The target is 2-C-methyl-D-erythritol 2,4-cyclodiphosphate synthase from Enterobacterales, and the binder is a 64-residue minibinder.

Target sequence: MRVGHGFDIHKFGKIYKPLILGGVHIPYCKGVVSHSDGDVIIHSIIDSLLGASSLGDIGILFPNNDIKYKNINSCILLQVVWNCIKKKYKIGNIDVTLFLEYPKISSYTNKICLCISNCLKCKTDVINIKSKTMEGLGEIGKKKGIASEAVSVLLEI

Starting binder, the first template: GERARLRRLKRRAKRLQEAGSLDKAFDAIGEAGPFPRKAMKEIADFVLALDKKLRRERRRRARQ

This is the structural model for those sequences.
């Protein structure tokens, strides 16, 4: 089996933009600063899958400064990456930790797991979403941004 | 080899997106794989262009 770890972080912006997490629109007063839809959950999962398959990281594959990724749906990128490697691998499991003070996302975790498992064509119960505050500590704890980390397990076929 | 595989994949994916979604294009990518990182970036750029076309078509039809 192979293990990958992924990480993504974005600051909240001052201009209204939808907050998208795990492919799901989360009601909130602001979104993140990003060229894409800013989906830190999906980005961390992509990064972990690339890590587990030894294909580098998301920044090499989809540079932040490339205008062709402006306003893209990150779930499309996830599905491209996965479909490019799925002949070699099966999803073992994926575990995600989201770091934010607000909004509270516990009522959305099932919808997020469903969205991700639909992208990957896997059982929803191999996807787990956790969230934590920073206890008011640091920039995320002061509500200036959000971060996500993911661990993915790939089984060799 | 690889260039010929990519050309066939692009043609097939373009025909399949005419069904109004990317799902069959994703399936075609999976069937043609696996792909190295360079091909993966090229495939991603191609699929993003298909998605842009699909979104424009949906907006055009909604106005008619």
């Amino acid at each position: 089996m192979r293990v990958g770890h992924g990480f993504d972080i974005h600051k909240f912006g001052k201009i209204y933009k939808p907050l998208i997490l795990g492919g799901v629109h989360i009601p909130y007063c602001k979104g993140v600063v990003s060229h894409s839809d800013g989906d830190v959950i999906i980005h961390s999962i992509i990064d972990s899958l690339l890590g587990a398959s030894s294909l580098g990281d998301i920044g090499i594959l989809f540079p932040n400064n490339d205008i062709k990724y402006k306003n893209i749906n990150s779930c499309i990128l996830l599905q491209v990456v996965w479909n490019c490697i799925k002949k070699k691998y099966k999803i073992g499991n994926i575990d995600v930790t989201l770091f934010l003070e607000y909004p509270k996302i516990s009522s959305y975790t099932n919808k997020i797991c469903l969205c991700i498992s639909n992208c990957l064509k896997c059982k929803t119960d191999v996807i787990n979403i956790k969230s934590k505050t920073m206890e008011g500590l640091g920039e995320i704890g002061k509500k200036k941004g959000i971060a996500s980390e993911a661990v993915s397990v790939l089984l060799e076929i | 080899g690889e260039r010929a595989r990519l050309r066939r994949l692009k043609r097939r994916a373009k025909r399949l997106q005419e069904a109004g979604s990317l799902d069959k294009a994703f399936d075609a990518i999976g069937e043609a794989g696996p792909f190295p990182r360079k091909a993966m970036k090229e495939i991603a750029d191609f699929v993003l262009a298909l998605d842009k076309k699909l979104r424009r078509e949906r907006r055009r039809r909604a106005r008619q």

The structures and the binding outcomes below all come from computation; none has been measured in a laboratory.

## L48F

L48 sits on the binder's helix 3, where it packs against Y69, I72, I76 and L77 of the target. The substitution puts an aromatic ring in place of its branched chain. What is the expected binding outcome of L48F?

Probably unchanged binding, so the template stays as it is. F48 touches the same four target residues. A likely reading is that this greasy patch accepts either nonpolar side chain.

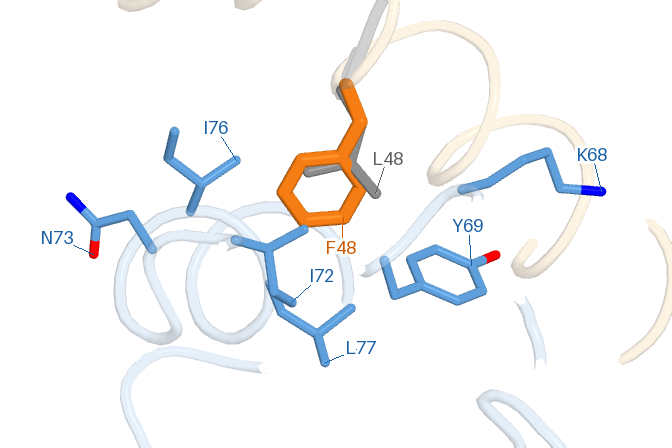
Close-up of L48F, with the old side chain in gray, the new one in orange and target residues K68, Y69, I72, N73, I76 and L77 in blue. The close-ups each come from a single predicted structure, whose polar contacts are dashed; the text goes by what most predictions agree on, which may be fewer bonds.

## L48I

The same binder position can be tried with a side chain much closer to leucine in size. L48 still packs on the target's Y69, I72, I76 and L77 before the change. A supervisor wants this checked: is the L48I mutant predicted to bind better than the template?

No, the two are predicted to be on par, and L48 stays. I48 keeps Y69 and I72 but loses its packing on I76 and L77. The model charges no clear price for that, perhaps because the replacement is still nonpolar.

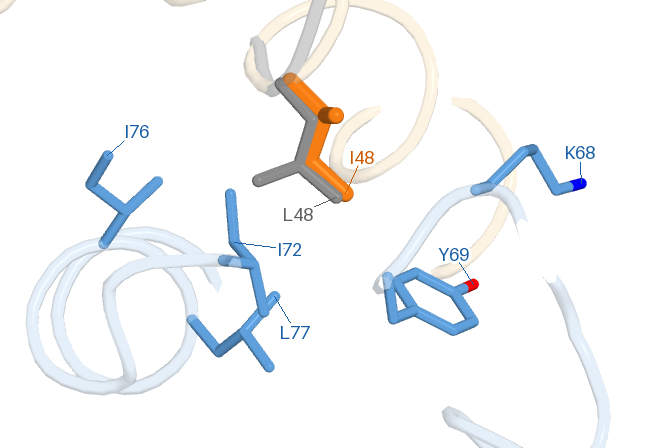
Close-up of L48I, drawn with target residues K68, Y69, I72, I76 and L77.

## F35Y

F35 lies in the loop before the binder's helix 3. Its ring packs on C84 of the target, and its backbone hydrogen-bonds with the backbone of the same residue. Tyrosine keeps the ring and adds a hydroxyl. Would F35Y be a step backward for this binder?

Yes, predicted binding worsens, and the template keeps F35. Y35 retains both contacts with C84, so the contacts alone don't explain the loss. One possibility is that the added polar group is poorly suited to this spot.

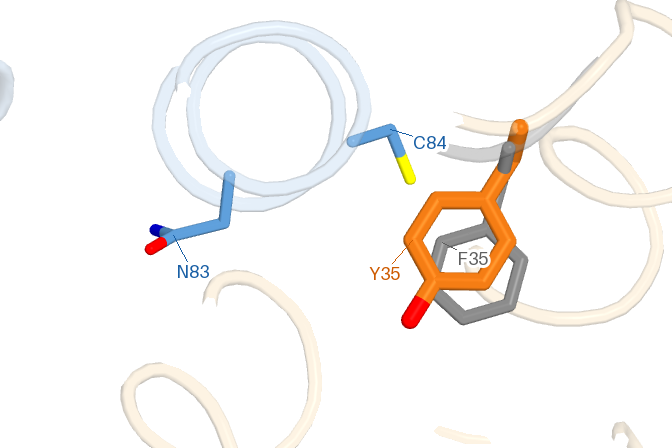
Close-up of F35Y, drawn with target residues N83 and C84.

## A13L

A13 is on the binder's helix 1 and has no steady contact with the target. The substitution swaps a small nonpolar side chain for a larger one. How would you classify the predicted effect of A13L on binding: increased, decreased or unchanged?

Increased. This mutant becomes the new template, so every later substitution is made with L13 in place. L13 doesn't make steady contact with the target either, so the interface offers no direct explanation. The extra nonpolar bulk may help the binder hold its own shape.

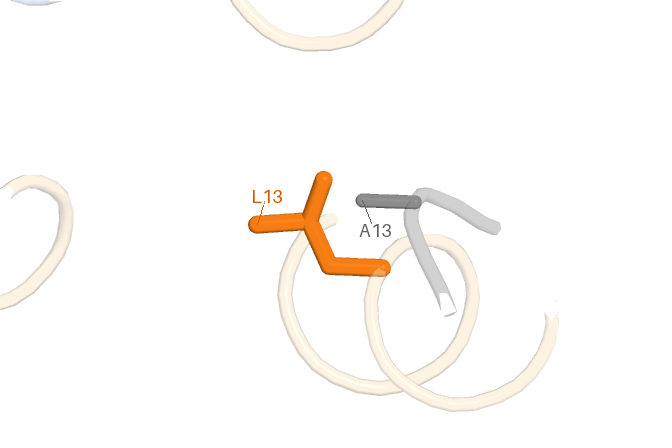
Close-up of A13L, where no target residue is near enough to be drawn.

## F35N

Back at the loop, F35 still packs on the target's C84 and shares a backbone-to-backbone hydrogen bond with it. Asparagine removes the ring altogether and brings a small polar side chain. After F35N, how well is this binder expected to bind?

Probably much less well than before, so F35 remains in the template. N35 still touches C84 and keeps the backbone bond, which shows how little a contact list can reveal. Taken with F35Y, the result suggests that polarity is unwelcome here, and losing the ring may add to the cost.

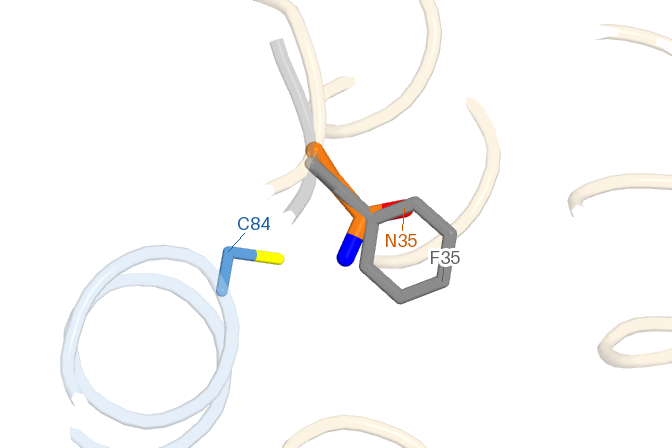
Close-up of F35N, drawn with target residue C84.

## F26V

F26, on the binder's helix 2, packs on I76, Q79 and V80 of the target. Valine is also nonpolar but considerably smaller. What, if anything, would you expect F26V to do to the strength of binding?

Probably nothing, and the template carries on with F26. V26 packs on Q79 and N83, giving up I76 and V80. Nearby, the binder's I29 picks up V80, which may help make up for the smaller side chain.

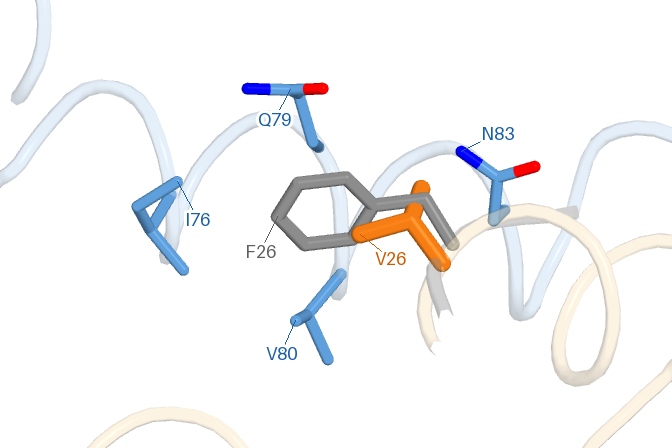
Close-up of F26V, drawn with target residues I76, Q79, V80 and N83.

## A44F

A44 is a small residue on the binder's helix 3, and its only packing partner on the target is F62. Phenylalanine reaches much further. What is the expected binding outcome of A44F?

Probably unchanged binding; the template keeps its alanine. F44 still packs on F62 and adds Y69, I72, I76, L77 and V80. Meanwhile the binder's L48 loses L77, and K41 loses a hydrogen bond to the backbone of L61. The large ring may partly be taking over surface that its neighbors already covered.

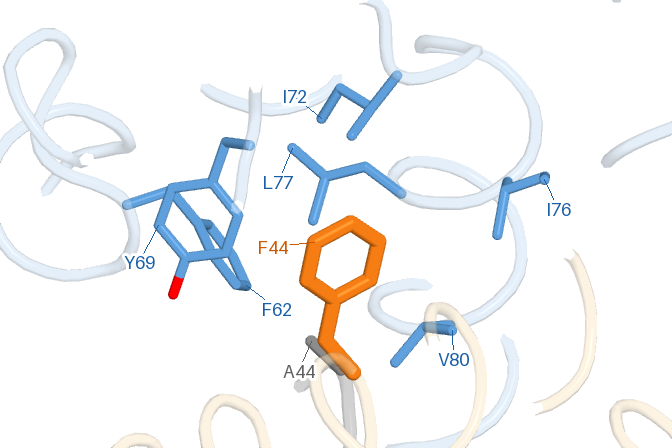
Close-up of A44F, drawn with target residues F62, Y69, I72, I76, L77 and V80.

## M40W

M40, on the binder's helix 3, packs on L61, V81 and C84 of the target. Tryptophan replaces its slim, flexible chain with a broad, rigid ring system. The same supervisor might ask: is M40W predicted to be a better binder than the template?

No, it is predicted to be a far poorer one, and M40 stays. W40 actually touches more of the target, keeping all three partners and adding L50, L55 and I85. More contact is clearly not enough here; the bulk may be too much for the space available.

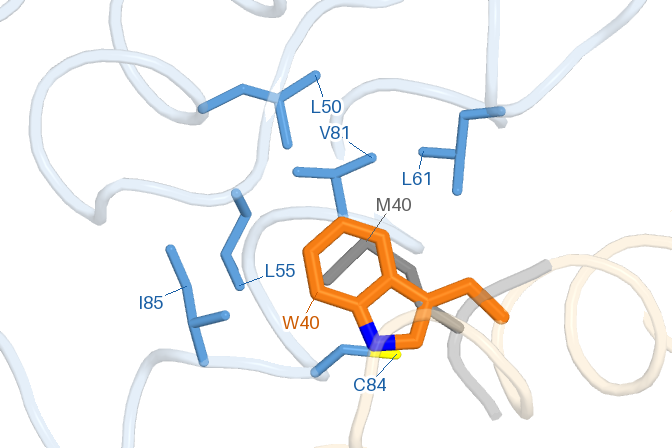
Close-up of M40W, drawn with target residues L50, L55, L61, V81, C84 and I85.

## M40Y

Tyrosine is a smaller aromatic for the same position, though it carries a hydroxyl. It replaces the same methionine, packed on the target's L61, V81 and C84. Would M40Y be a step backward?

Yes, binding is predicted to worsen, though less severely than with tryptophan, and the template is unchanged. Y40 keeps L61 and C84, gains L55 and I85, and loses V81. Both aromatic replacements fail in the model, which fits the idea that a rigid ring suits this site less well than a flexible chain.

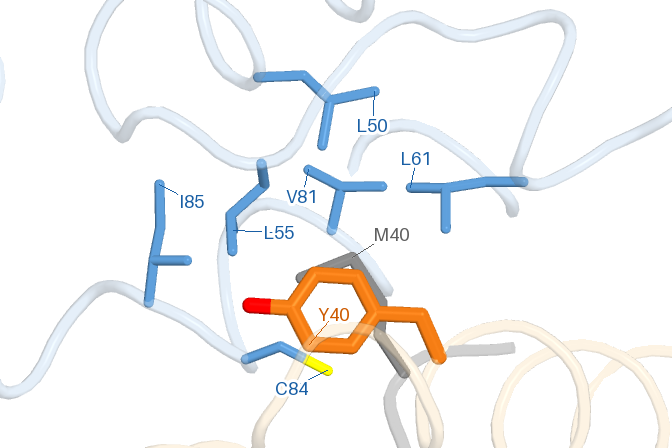
Close-up of M40Y, drawn with target residues L50, L55, L61, V81, C84 and I85.

## I43L

I43 sits on the binder's helix 3 and packs on V80 of the target. Leucine has the same atoms in a different branching pattern. Is the predicted effect of I43L on binding an increase, a decrease or no change?

Unchanged, so I43 is kept. L43 makes only light contact with V80 and C84, while the binder's V47 and L48 both gain packing on I76. With size and polarity nearly identical, a neutral result is unsurprising.

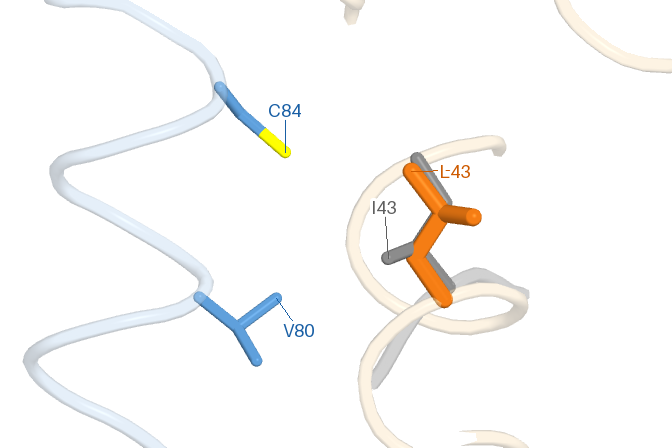
Close-up of I43L, drawn with target residues V80 and C84.

## E31H

E31, on the binder's helix 2, meets the target through its backbone, which hydrogen-bonds to K87. The substitution trades an acidic side chain for histidine. After E31H, how well is the binder expected to bind?

Probably about as well as before, and the template holds on to E31. H31 makes the same backbone bond to K87. Because that bond doesn't depend on the side chain, it can survive the swap.

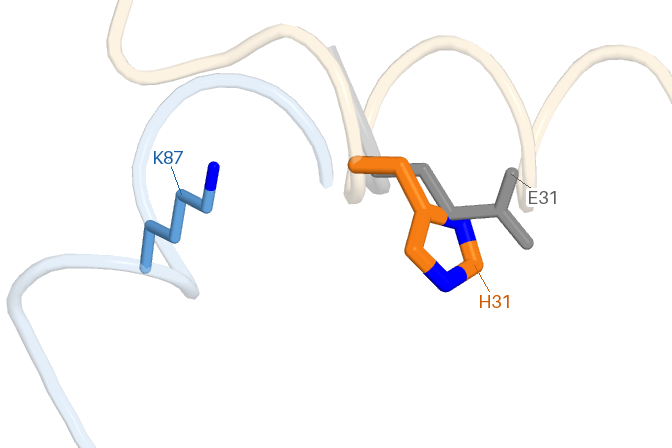
Close-up of E31H, drawn with target residue K87.

## Q17M

Q17 is on the binder's helix 1, one turn along from L13, and has no steady contact with the target. Methionine is similar in length but nonpolar. What would you expect Q17M to do to the strength of binding, if anything?

Probably strengthen it. The mutant becomes the template, now carrying both L13 and M17. M17 itself doesn't touch the target steadily. Elsewhere, the binder's I29 gains V80, L48 gains I76 and the backbone of G33 bonds to K87, while M40 loses L61. Whether these shifts cause the gain is unclear; a nonpolar side chain may simply suit the binder's own packing.

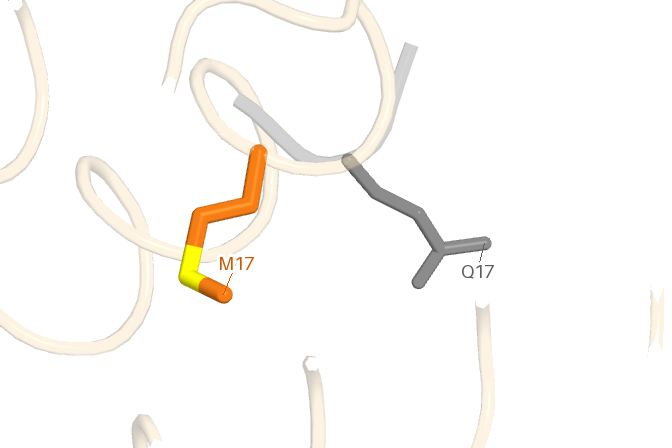
Close-up of Q17M, where no target residue is near enough to be drawn.

## R55Y

R55 lies on the binder's helix 3, and its side chain hydrogen-bonds to the backbone of N71 on the target. Tyrosine removes the positive charge and brings a ring. What is the expected binding outcome of R55Y?

Probably unchanged binding, so R55 stays in the template. Y55 makes no steady contact with the target, and the bond to N71 is gone. That bond may contribute little to the predicted binding.

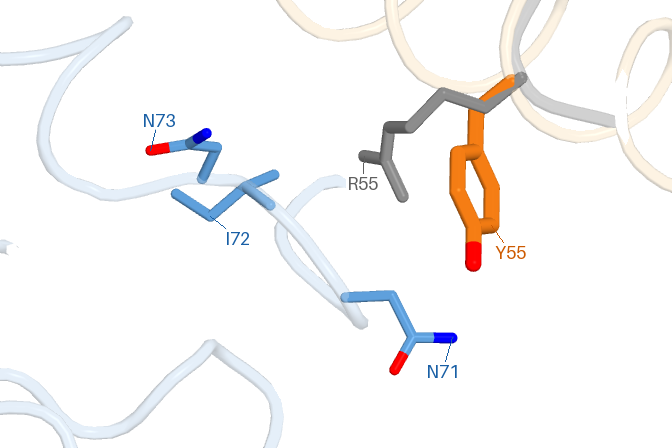
Close-up of R55Y, drawn with target residues N71, I72 and N73.

## K41R

K41, on the binder's helix 3, hydrogen-bonds to Y69 and to the backbone of L61 on the target, but it also sits near K68, another positive charge. Arginine keeps the charge in a larger head group. Is K41R predicted to beat the template?

No, they are predicted to be on par, and the lysine is retained. R41 keeps the bond to L61, gains a salt bridge with D66 and loses the bond to Y69. It remains close to K68. Gain and loss may roughly cancel.

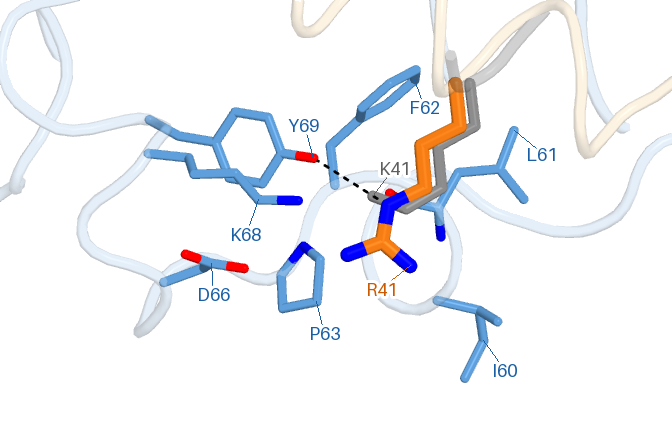
Close-up of K41R, drawn with target residues I60, L61, F62, P63, D66, K68 and Y69.

## F26M

F26 again packs on the target's I76, Q79 and V80. Methionine offers a nonpolar side chain without a ring. Would F26M be a step backward for this binder?

No, the prediction is more like standing still, and the template keeps F26. M26 holds on to Q79 and V80 but drops I76. Nearby, the salt bridge to the target's K121 passes from the binder's D27 to D23. As with valine, a nonpolar replacement seems to be enough here.

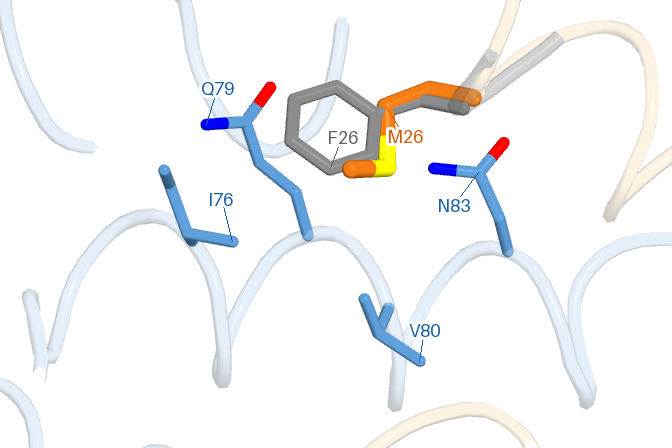
Close-up of F26M, drawn with target residues I76, Q79, V80 and N83.

## D27F

D27, on the binder's helix 2, forms a salt bridge with K121 of the target. Phenylalanine gives up that charge for a large nonpolar ring. Would you classify the predicted effect of D27F on binding as increased, decreased or unchanged?

Unchanged, so D27 remains. F27 loses the salt bridge and only grazes N83 and K86. The charge pair may be worth little in the model, or the ring's slight contacts may offset its loss.

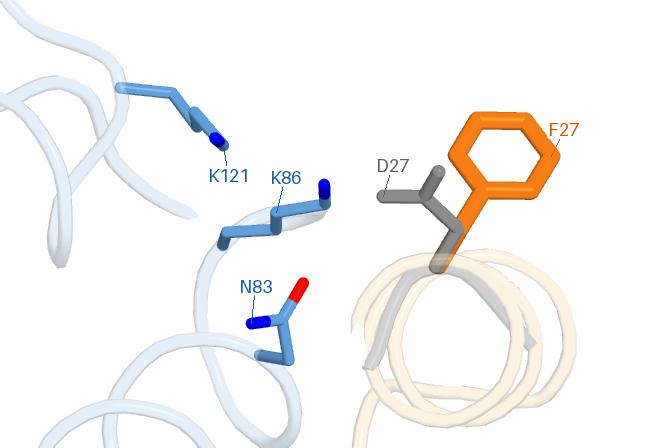
Close-up of D27F, drawn with target residues N83, K86 and K121.

## What this target wants from a binder

The best design overall is the template carrying A13L and Q17M, and it is predicted to bind far better than the starting binder.

Final binder: GERARLRRLKRRLKRLMEAGSLDKAFDAIGEAGPFPRKAMKEIADFVLALDKKLRRERRRRARQ

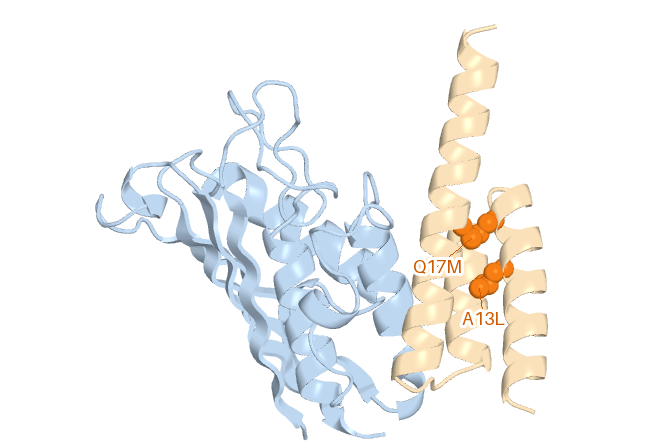
The whole final complex, with the target in pale blue, the binder in pale orange and the side chains that differ from the start shown as orange spheres.

The predictions favor a nonpolar core on the binder. F35 is its most sensitive tested position along with M40. Against C84, F35 should stay an unmodified nonpolar ring, since both tyrosine and asparagine are predicted to weaken binding. M40, near L50, V81 and C84, favors a slim, flexible chain; tryptophan and tyrosine are best avoided, even though they touch more residues.

Other nonpolar positions are more forgiving. L48 accepts phenylalanine or isoleucine, F26 accepts valine or methionine, and I43 accepts leucine. A44 tolerates a large ring but gains nothing from it. Polar replacements remain untested at all four.

At the polar positions, the tested changes to K41, E31, R55 and D27 are all predicted to be neutral, so their individual bonds look dispensable. D45, which forms a salt bridge with K68, is a sensible residue to keep, but no substitution tests it.

Both predicted gains come from larger or more nonpolar side chains on helix 1, at positions 13 and 17, away from the target. Better support within the binder is a plausible reason, not an established one. The predictions favor looking beyond the contact surface, and not judging a substitution by how many target residues it touches.